A minibinder against a Branchiibius hydrolase

The starting design is a 66-residue minibinder that rests two helices against a hydrolase from Branchiibius sp. NY16-3462-2. All structures and outcomes here are computed predictions, not measurements.

Target sequence: MLIDMQAVFAKPPSPWASGQYPQAEGHARRLRAAYSDDRTAITRYLPPDPVTGAWGPYFEVWPFALDPAQADYSLMPGFEPRGATLIERTTFGKWDAESQRAMGNPDAIVLAGVSTDCCVLSTALAAADAGVRVRVAADACAGASPADHQRALDAMALYAPLIEITDTDTVVQGSLSV

Starting design: SSDAETMEELPELAYEVLAELGQDTSPEGDRATHEVKRHLLQLSRGEMSARELIRALRRIRKRIRQ

Co-folded model of the target and the binder:
Amino acid sequence: MLIDMQAVFAKPPSPWASGQYPQAEGHARRLRAAYSDDRTAITRYLPPDPVTGAWGPYFEVWPFALDPAQADYSLMPGFEPRGATLIERTTFGKWDAESQRAMGNPDAIVLAGVSTDCCVLSTALAAADAGVRVRVAADACAGASPADHQRALDAMALYAPLIEITDTDTVVQGSLSV
Amino acid sequence: SSDAETMEELPELAYEVLAELGQDTSPEGDRATHEVKRHLLQLSRGEMSARELIRALRRIRKRIRQ
Repeated sequence: MLIDMQAVFAKPPSPWASGQYPQAEGHARRLRAAYSDDRTAITRYLPPDPVTGAWGPYFEVWPFALDPAQADYSLMPGFEPRGATLIERTTFGKWDAESQRAMGNPDAIVLAGVSTDCCVLSTALAAADAGVRVRVAADACAGASPADHQRALDAMALYAPLIEITDTDTVVQGSLSV
Repeated sequence: SSDAETMEELPELAYEVLAELGQDTSPEGDRATHEVKRHLLQLSRGEMSARELIRALRRIRKRIRQ
């Protein structure tokens, strides 16, 4: 799963732009190149309409995110779904019964994307709790800061052996094995 | 610089500073990252001008390159 590789998370002056996005993008491209599209899921975050519940106060902190003139939710170049499964949600987590079925009920997934400390974290925990073997390519993930990124990785690592923290080279090398 | 040059500089400067901080694991780097993000939020709310933000980004860049 390539999680939320979108302009709003990549490009300042968006307040949600991650300083780790440029390096994570390079690794995420290598991950995408290592798998066929029928083995790939692309996720996209979208703002809710209507905004309900605790999301109300959330978007009061981040009003720009509801303004189409300020927030660009388009996928970054190279992360268009094409033949891949597209998963669009108005929540951080991308793993649920519907998305699991859409991906063909996989026994294992590899995660990359944005943000390590939010959408990646939420997706990893939900998939692990559903009994899916989760591998997180840490260098293909971008957090709100290096500290936030590492804190999220450390939290996910507590789920061993359900969640494995790994890197792009290890995943790509394994995918080339016959 | 003119207002036109200032507006063109902002995305490039913000990208540069954030990317440098994205490689900085120090406590000082972490504080600077959150400072930049707070300024971007202030810009989005109209609480900070583009010119004020460029000035702040230049100060942060100078500080992190010491």

On the binder's first helix, A14, Y15 and L18 gather around target P12. On the second, L40 and L41 cover target P13, P15 and W62, while D30 and H34 hydrogen-bond to target S145 and D148. Each trial makes replacements in the running best, which is initially this design.

Trial 1 makes the replacement L18W in the first helix, where the leucine lies against target P12. With L18W, the binder is predicted to bind much less avidly. No reliable bound arrangement emerges, suggesting that tryptophan is too bulky here.

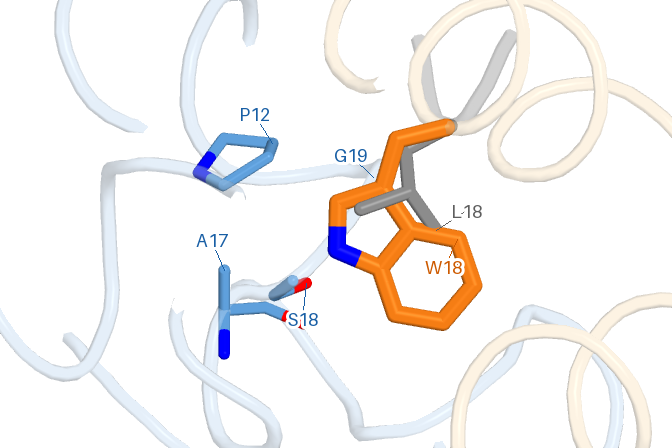
L18W beside target P12, A17, S18 and G19, with the old side chain gray, the new one orange and target residues blue. The close-ups each come from a single predicted structure, whose polar contacts are dashed; the text follows the consensus of the predictions, so the two can differ.

Trial 2 makes L21E at a first-helix leucine that only grazes target P146. The predicted direction for binding is sharply downward. The binder finds no dependable placement, which the loss of so faint a contact does not explain.

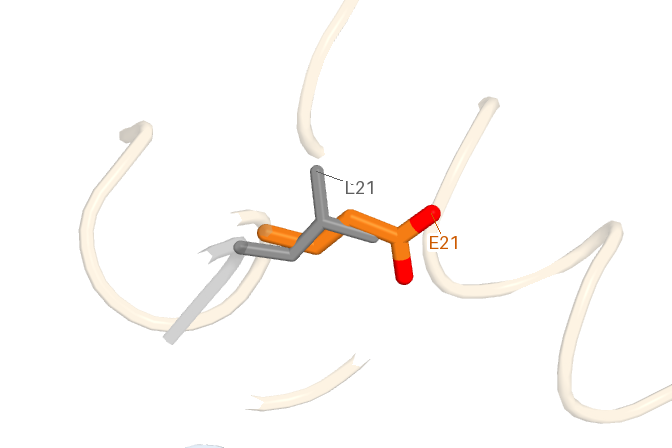
L21E, with no target residue near enough to draw.

Trial 3 combines A14F and L40D. The alanine touches target P12, and the leucine covers target P13 and P15. The variant is modelled as a severely compromised binder, with no trustworthy docking. A charge against the prolines or a crowding ring could each be responsible.

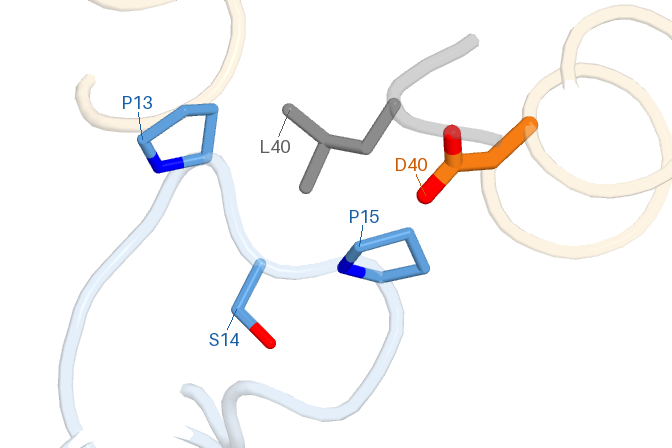
L40D beside target P13, S14 and P15.

Trial 4 makes L43W in the second helix, where the leucine just reaches target P13. With L43W, the binder is expected to bind about as before, and the replacement is not kept. The tryptophan and binder P11 both settle against target P13, while binder A14 leaves target P12, so gains and losses may cancel.

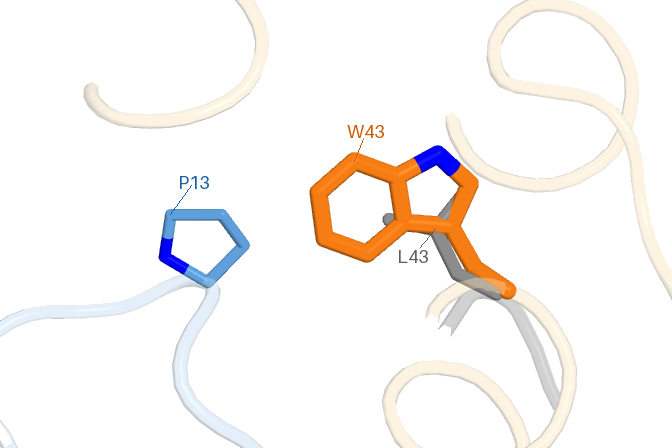
L43W beside target P13.

Trial 5 pairs D24E with D30S. Binder D24, in a loop, skims target P146, and binder D30 hydrogen-bonds to target S145 and rests on A147. Predicted binding moves downward. The glutamate stays marginal, and the serine bonds to the backbone of target A147. Binder H34 picks up target S145, while binder S44 leaves target F64. Losing the aspartate's bond to S145 may be the cost, though the replacements are not separated.

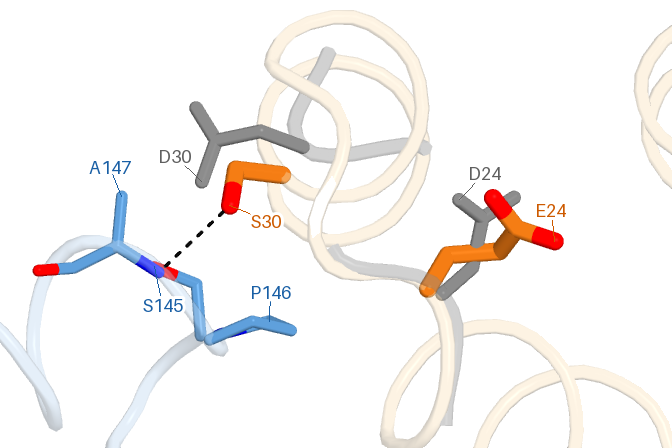
D30S and D24E with target S145, P146 and A147.

Trial 6 makes D30L alone, again replacing the partner of target S145. The variant is computed to be a weaker binder. Leucine lies against target P146 and A147, and the backbone of binder G22 bonds to target Q20, but the bonds from binder H34 to target D148 and binder R45 to target E60 disappear. Nonpolar contact seems a poor substitute for the aspartate's hydrogen bond.

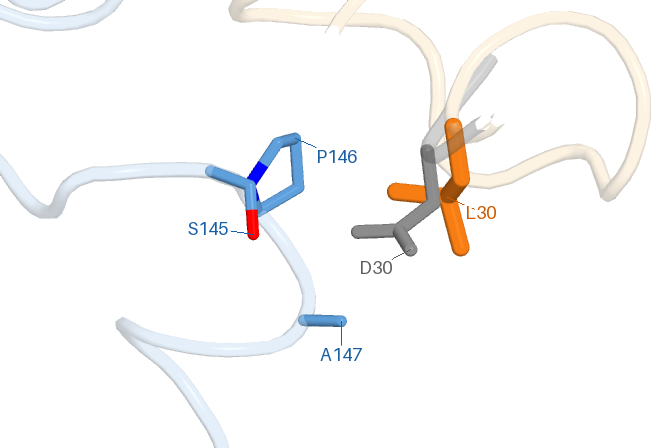
D30L beside target S145, P146 and A147.

Trial 7 combines A19S and K37Y. The alanine brushes target G19, and the lysine bonds to the backbone of target A17 and touches A144. With both, the binder is predicted to bind less avidly. The serine remains peripheral, and the tyrosine bonds to the target backbone at A17 and A144. Binder L41 and S44 lose target P15 and F64 respectively, so the ring may gain its bond by displacing the helix.

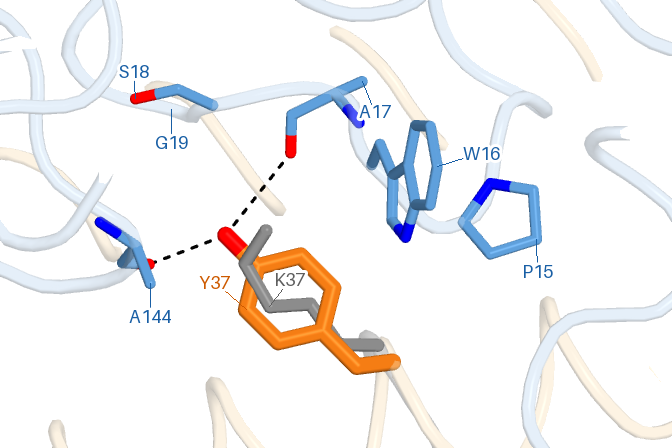
K37Y among target P15, W16, A17, S18, G19 and A144.

Trial 8 combines K37Q and L41N. The lysine meets target A17 and A144, and the leucine lies on target P15 and W62. The predicted direction for binding is upward, and this becomes the running best. The glutamine bonds to the backbone of target P15 and touches W62. The asparagine keeps the leucine's contacts and adds a bond to the backbone of target V61. Amides probably suit these accessible backbone groups, though the credit belongs to the pair.

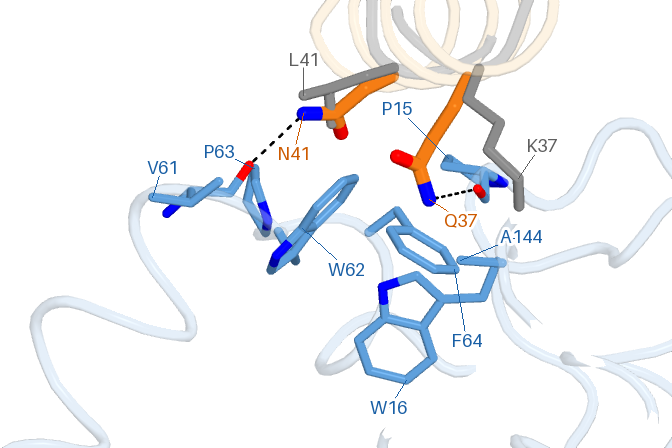
L41N and K37Q among target P15, W16, V61, W62, P63, F64 and A144.

Trial 9 makes M48I at a loop position with no lasting target contact. The variant is modelled as equivalent to the running best and is not kept. Isoleucine does not engage the target either, which probably explains the tie.

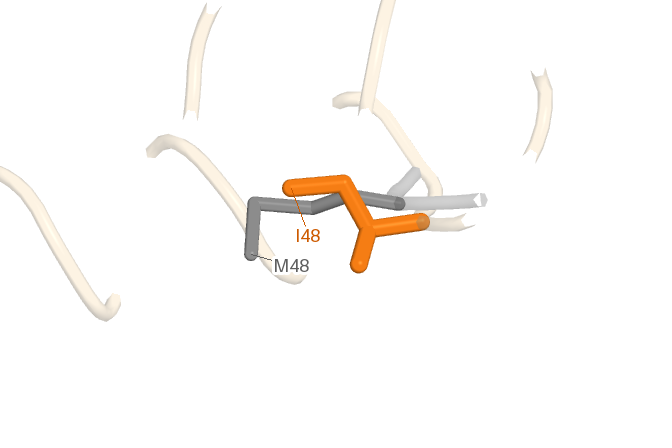
M48I, with no target residue near enough to draw.

Trial 10 pairs A19S with T33W. The alanine grazes target G19, and the threonine, on the second helix, rests on target S145. With these, the binder is expected to bind far less avidly. The serine's contact changes little. The tryptophan keeps target S145 and adds packing and a backbone bond at A144, but binder H34 loses its bond to target D148. The large ring may disturb the histidine beside it.

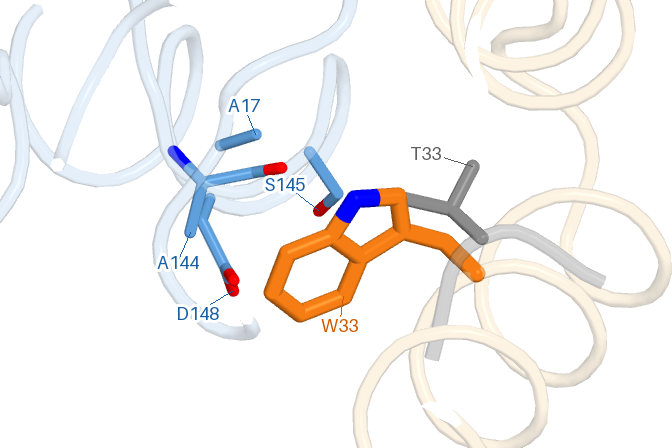
T33W beside target A17, A144, S145 and D148.

Trial 11 combines Y15F and L18E. Both old residues touch target P12, and the tyrosine also reaches target P22. Predicted binding falls steeply, and no convincing complex forms. A charge in the nonpolar cluster around P12 is a plausible cause, although the lost hydroxyl may contribute.

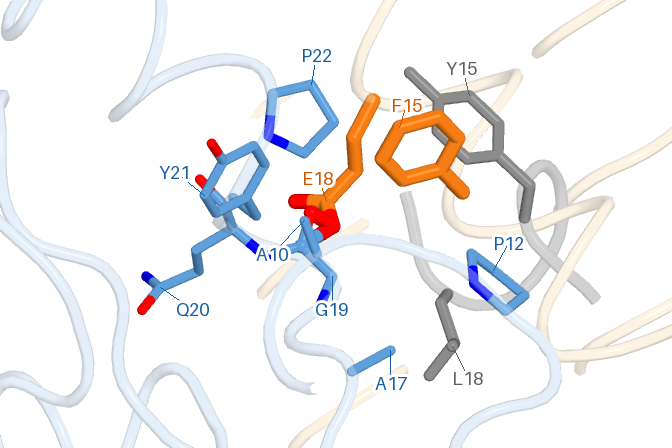
Y15F and L18E among target A10, P12, A17, G19, Q20, Y21 and P22.

Trial 12 combines T33V and L40Y, replacing a threonine on target S145 and a leucine on target P13 and P15. The variant is computed to be a much poorer binder. Valine keeps the threonine's contact, tyrosine spreads across target P12 to P15, and binder L18 gains target A17 to G19. Binder H34, however, loses target D148. The broader contact may reflect a binder pushed out of position.

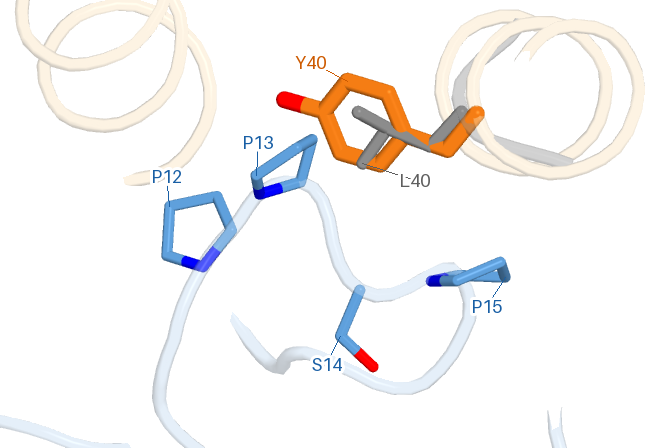
L40Y beside target P12, P13, S14 and P15.

Trial 13 makes P11I in the first helix, where the proline lightly meets target P12. With P11I, the binder is predicted to bind more avidly, and the replacement joins K37Q and L41N in the running best. Isoleucine sits against target P13, although binder Y15 leaves target P22. The branched side chain probably covers the target's prolines better, and removing a proline may also steady the helix.

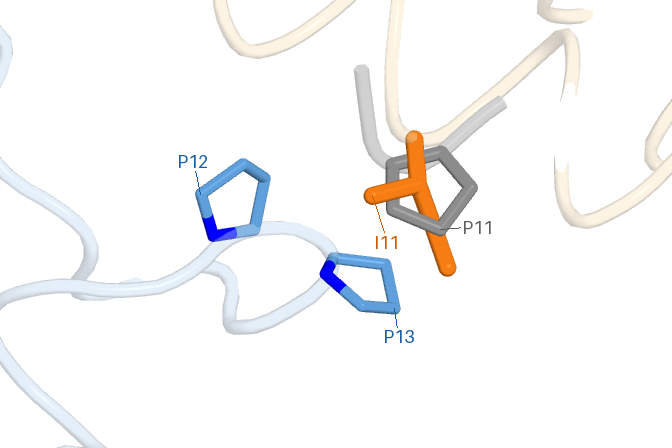
P11I beside target P12 and P13.

Trial 14 makes L18S, replacing the leucine on target P12. The expected direction for binding is downward. Serine bonds to the backbone of target G19, but neither it nor binder A14 now rests on P12. The bond apparently cannot repay the lost nonpolar cover.

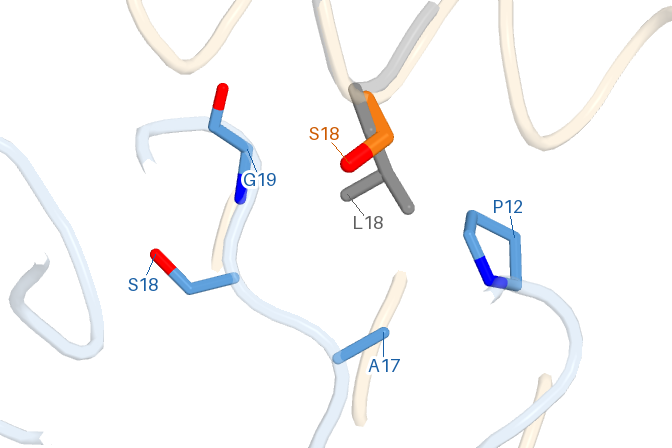
L18S beside target P12, A17, S18 and G19.

Trial 15 makes E47K at a loop residue that has no stable contact with the target. The variant is predicted to match the running best and is not kept. Lysine finds no steady partner either, so the charge here seems to matter little.

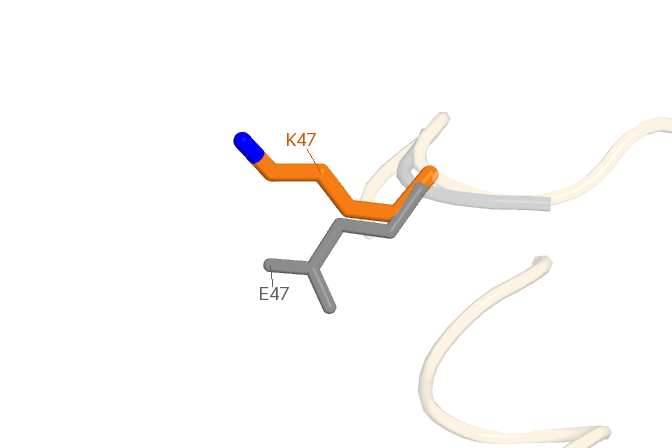
E47K, with no target residue near enough to draw.

Trial 16 combines A14L and L18F, both at residues lying against target P12. With this pair, the binder is modelled as binding less avidly. Both keep that contact, while the leucine adds target P13 and the phenylalanine adds target A17 and G19. The contacts alone do not explain the decline, though the larger side chains may fit less snugly.

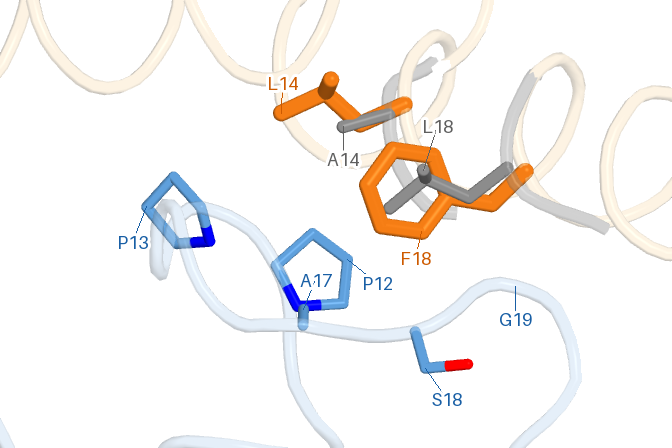
L18F and A14L among target P12, P13, A17, S18 and G19.

Trial 17 makes N41F. The asparagine touches target P15 and W62 and bonds to the backbone of V61. Predicted binding drops sharply. Phenylalanine lies on target V61 and W62 without that bond. Binder Q37 abandons target P15 and W62 for the backbone of A144, and binder L40 loses target P15, although binder Y15 regains target P22. The ring appears to break up the arrangement that the two amides share.

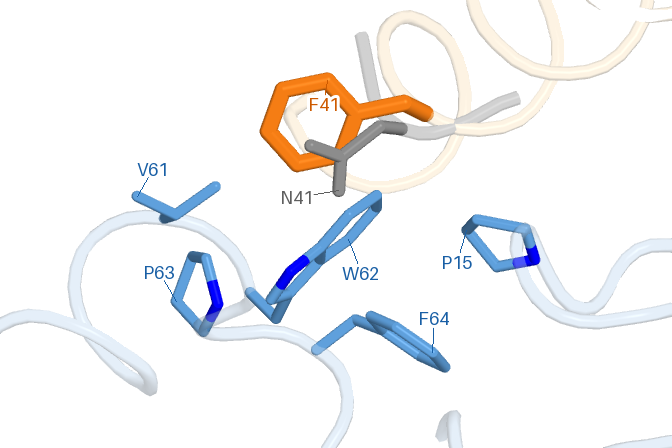
N41F among target P15, V61, W62, P63 and F64.

Trial 18 combines Y15R and L21I. The tyrosine rests on target P12, and the leucine skims target P146. The variant is computed to be a compromised binder. Arginine hardly reaches P12, isoleucine stays marginal, and binder H34 loses target D148. Losing an aromatic ring against proline is a likely cost, but neither replacement is tested alone.

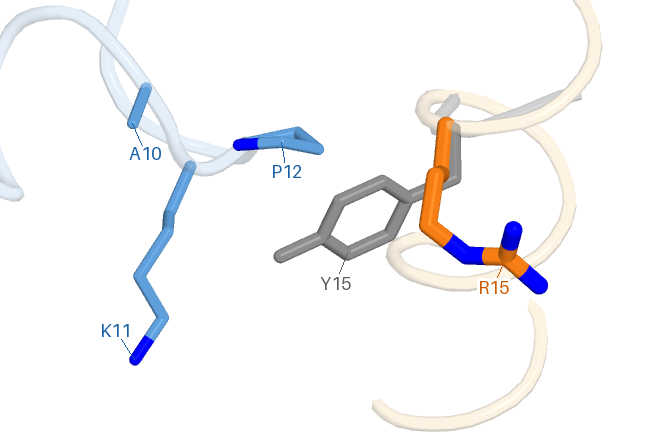
Y15R beside target A10, K11 and P12.

The best design overall comes from trial 13 and carries P11I, K37Q and L41N. Its interface is modelled with confidence, and it is predicted to bind far better than the starting design.

Final design: SSDAETMEELIELAYEVLAELGQDTSPEGDRATHEVQRHLNQLSRGEMSARELIRALRRIRKRIRQ

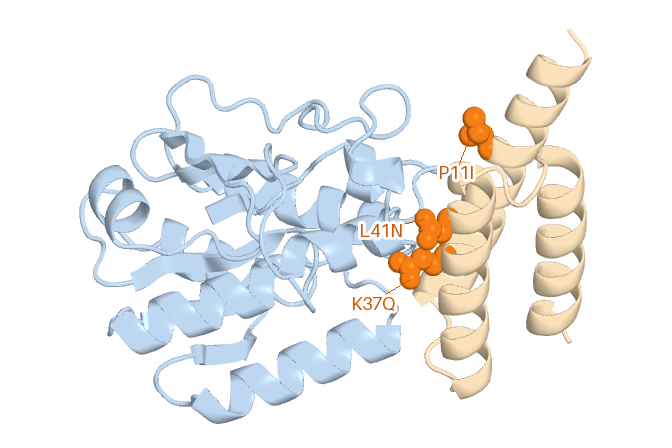
The whole final complex, with the target pale blue, the binder pale orange and the side chains that differ from the start as orange spheres.

The predictions favor a close, largely nonpolar cover over target P12, P13 and P15, supplied by binder I11, A14, Y15, L18 and L40. Beside it, they favor amides at binder positions 37 and 41, which bond to the target backbone while lying against W62, with binder R45 bonding to the target backbone at E60 and V61. At the other end of the second helix, they favor keeping binder D30 and T33 on target S145 and binder H34 on target D148. Every variant that loses the histidine's bond fares worse, although H34 itself is never replaced.

The predictions disfavor charged residues against the target's prolines, aromatic rings at binder positions 18, 33, 37, 40 and 41, and replacing binder L21, though several of these lessons rest on paired replacements. The changes tried at binder positions 43, 47 and 48 make little difference. Added contact is not enough in itself, particularly when it costs the existing hydrogen bonds.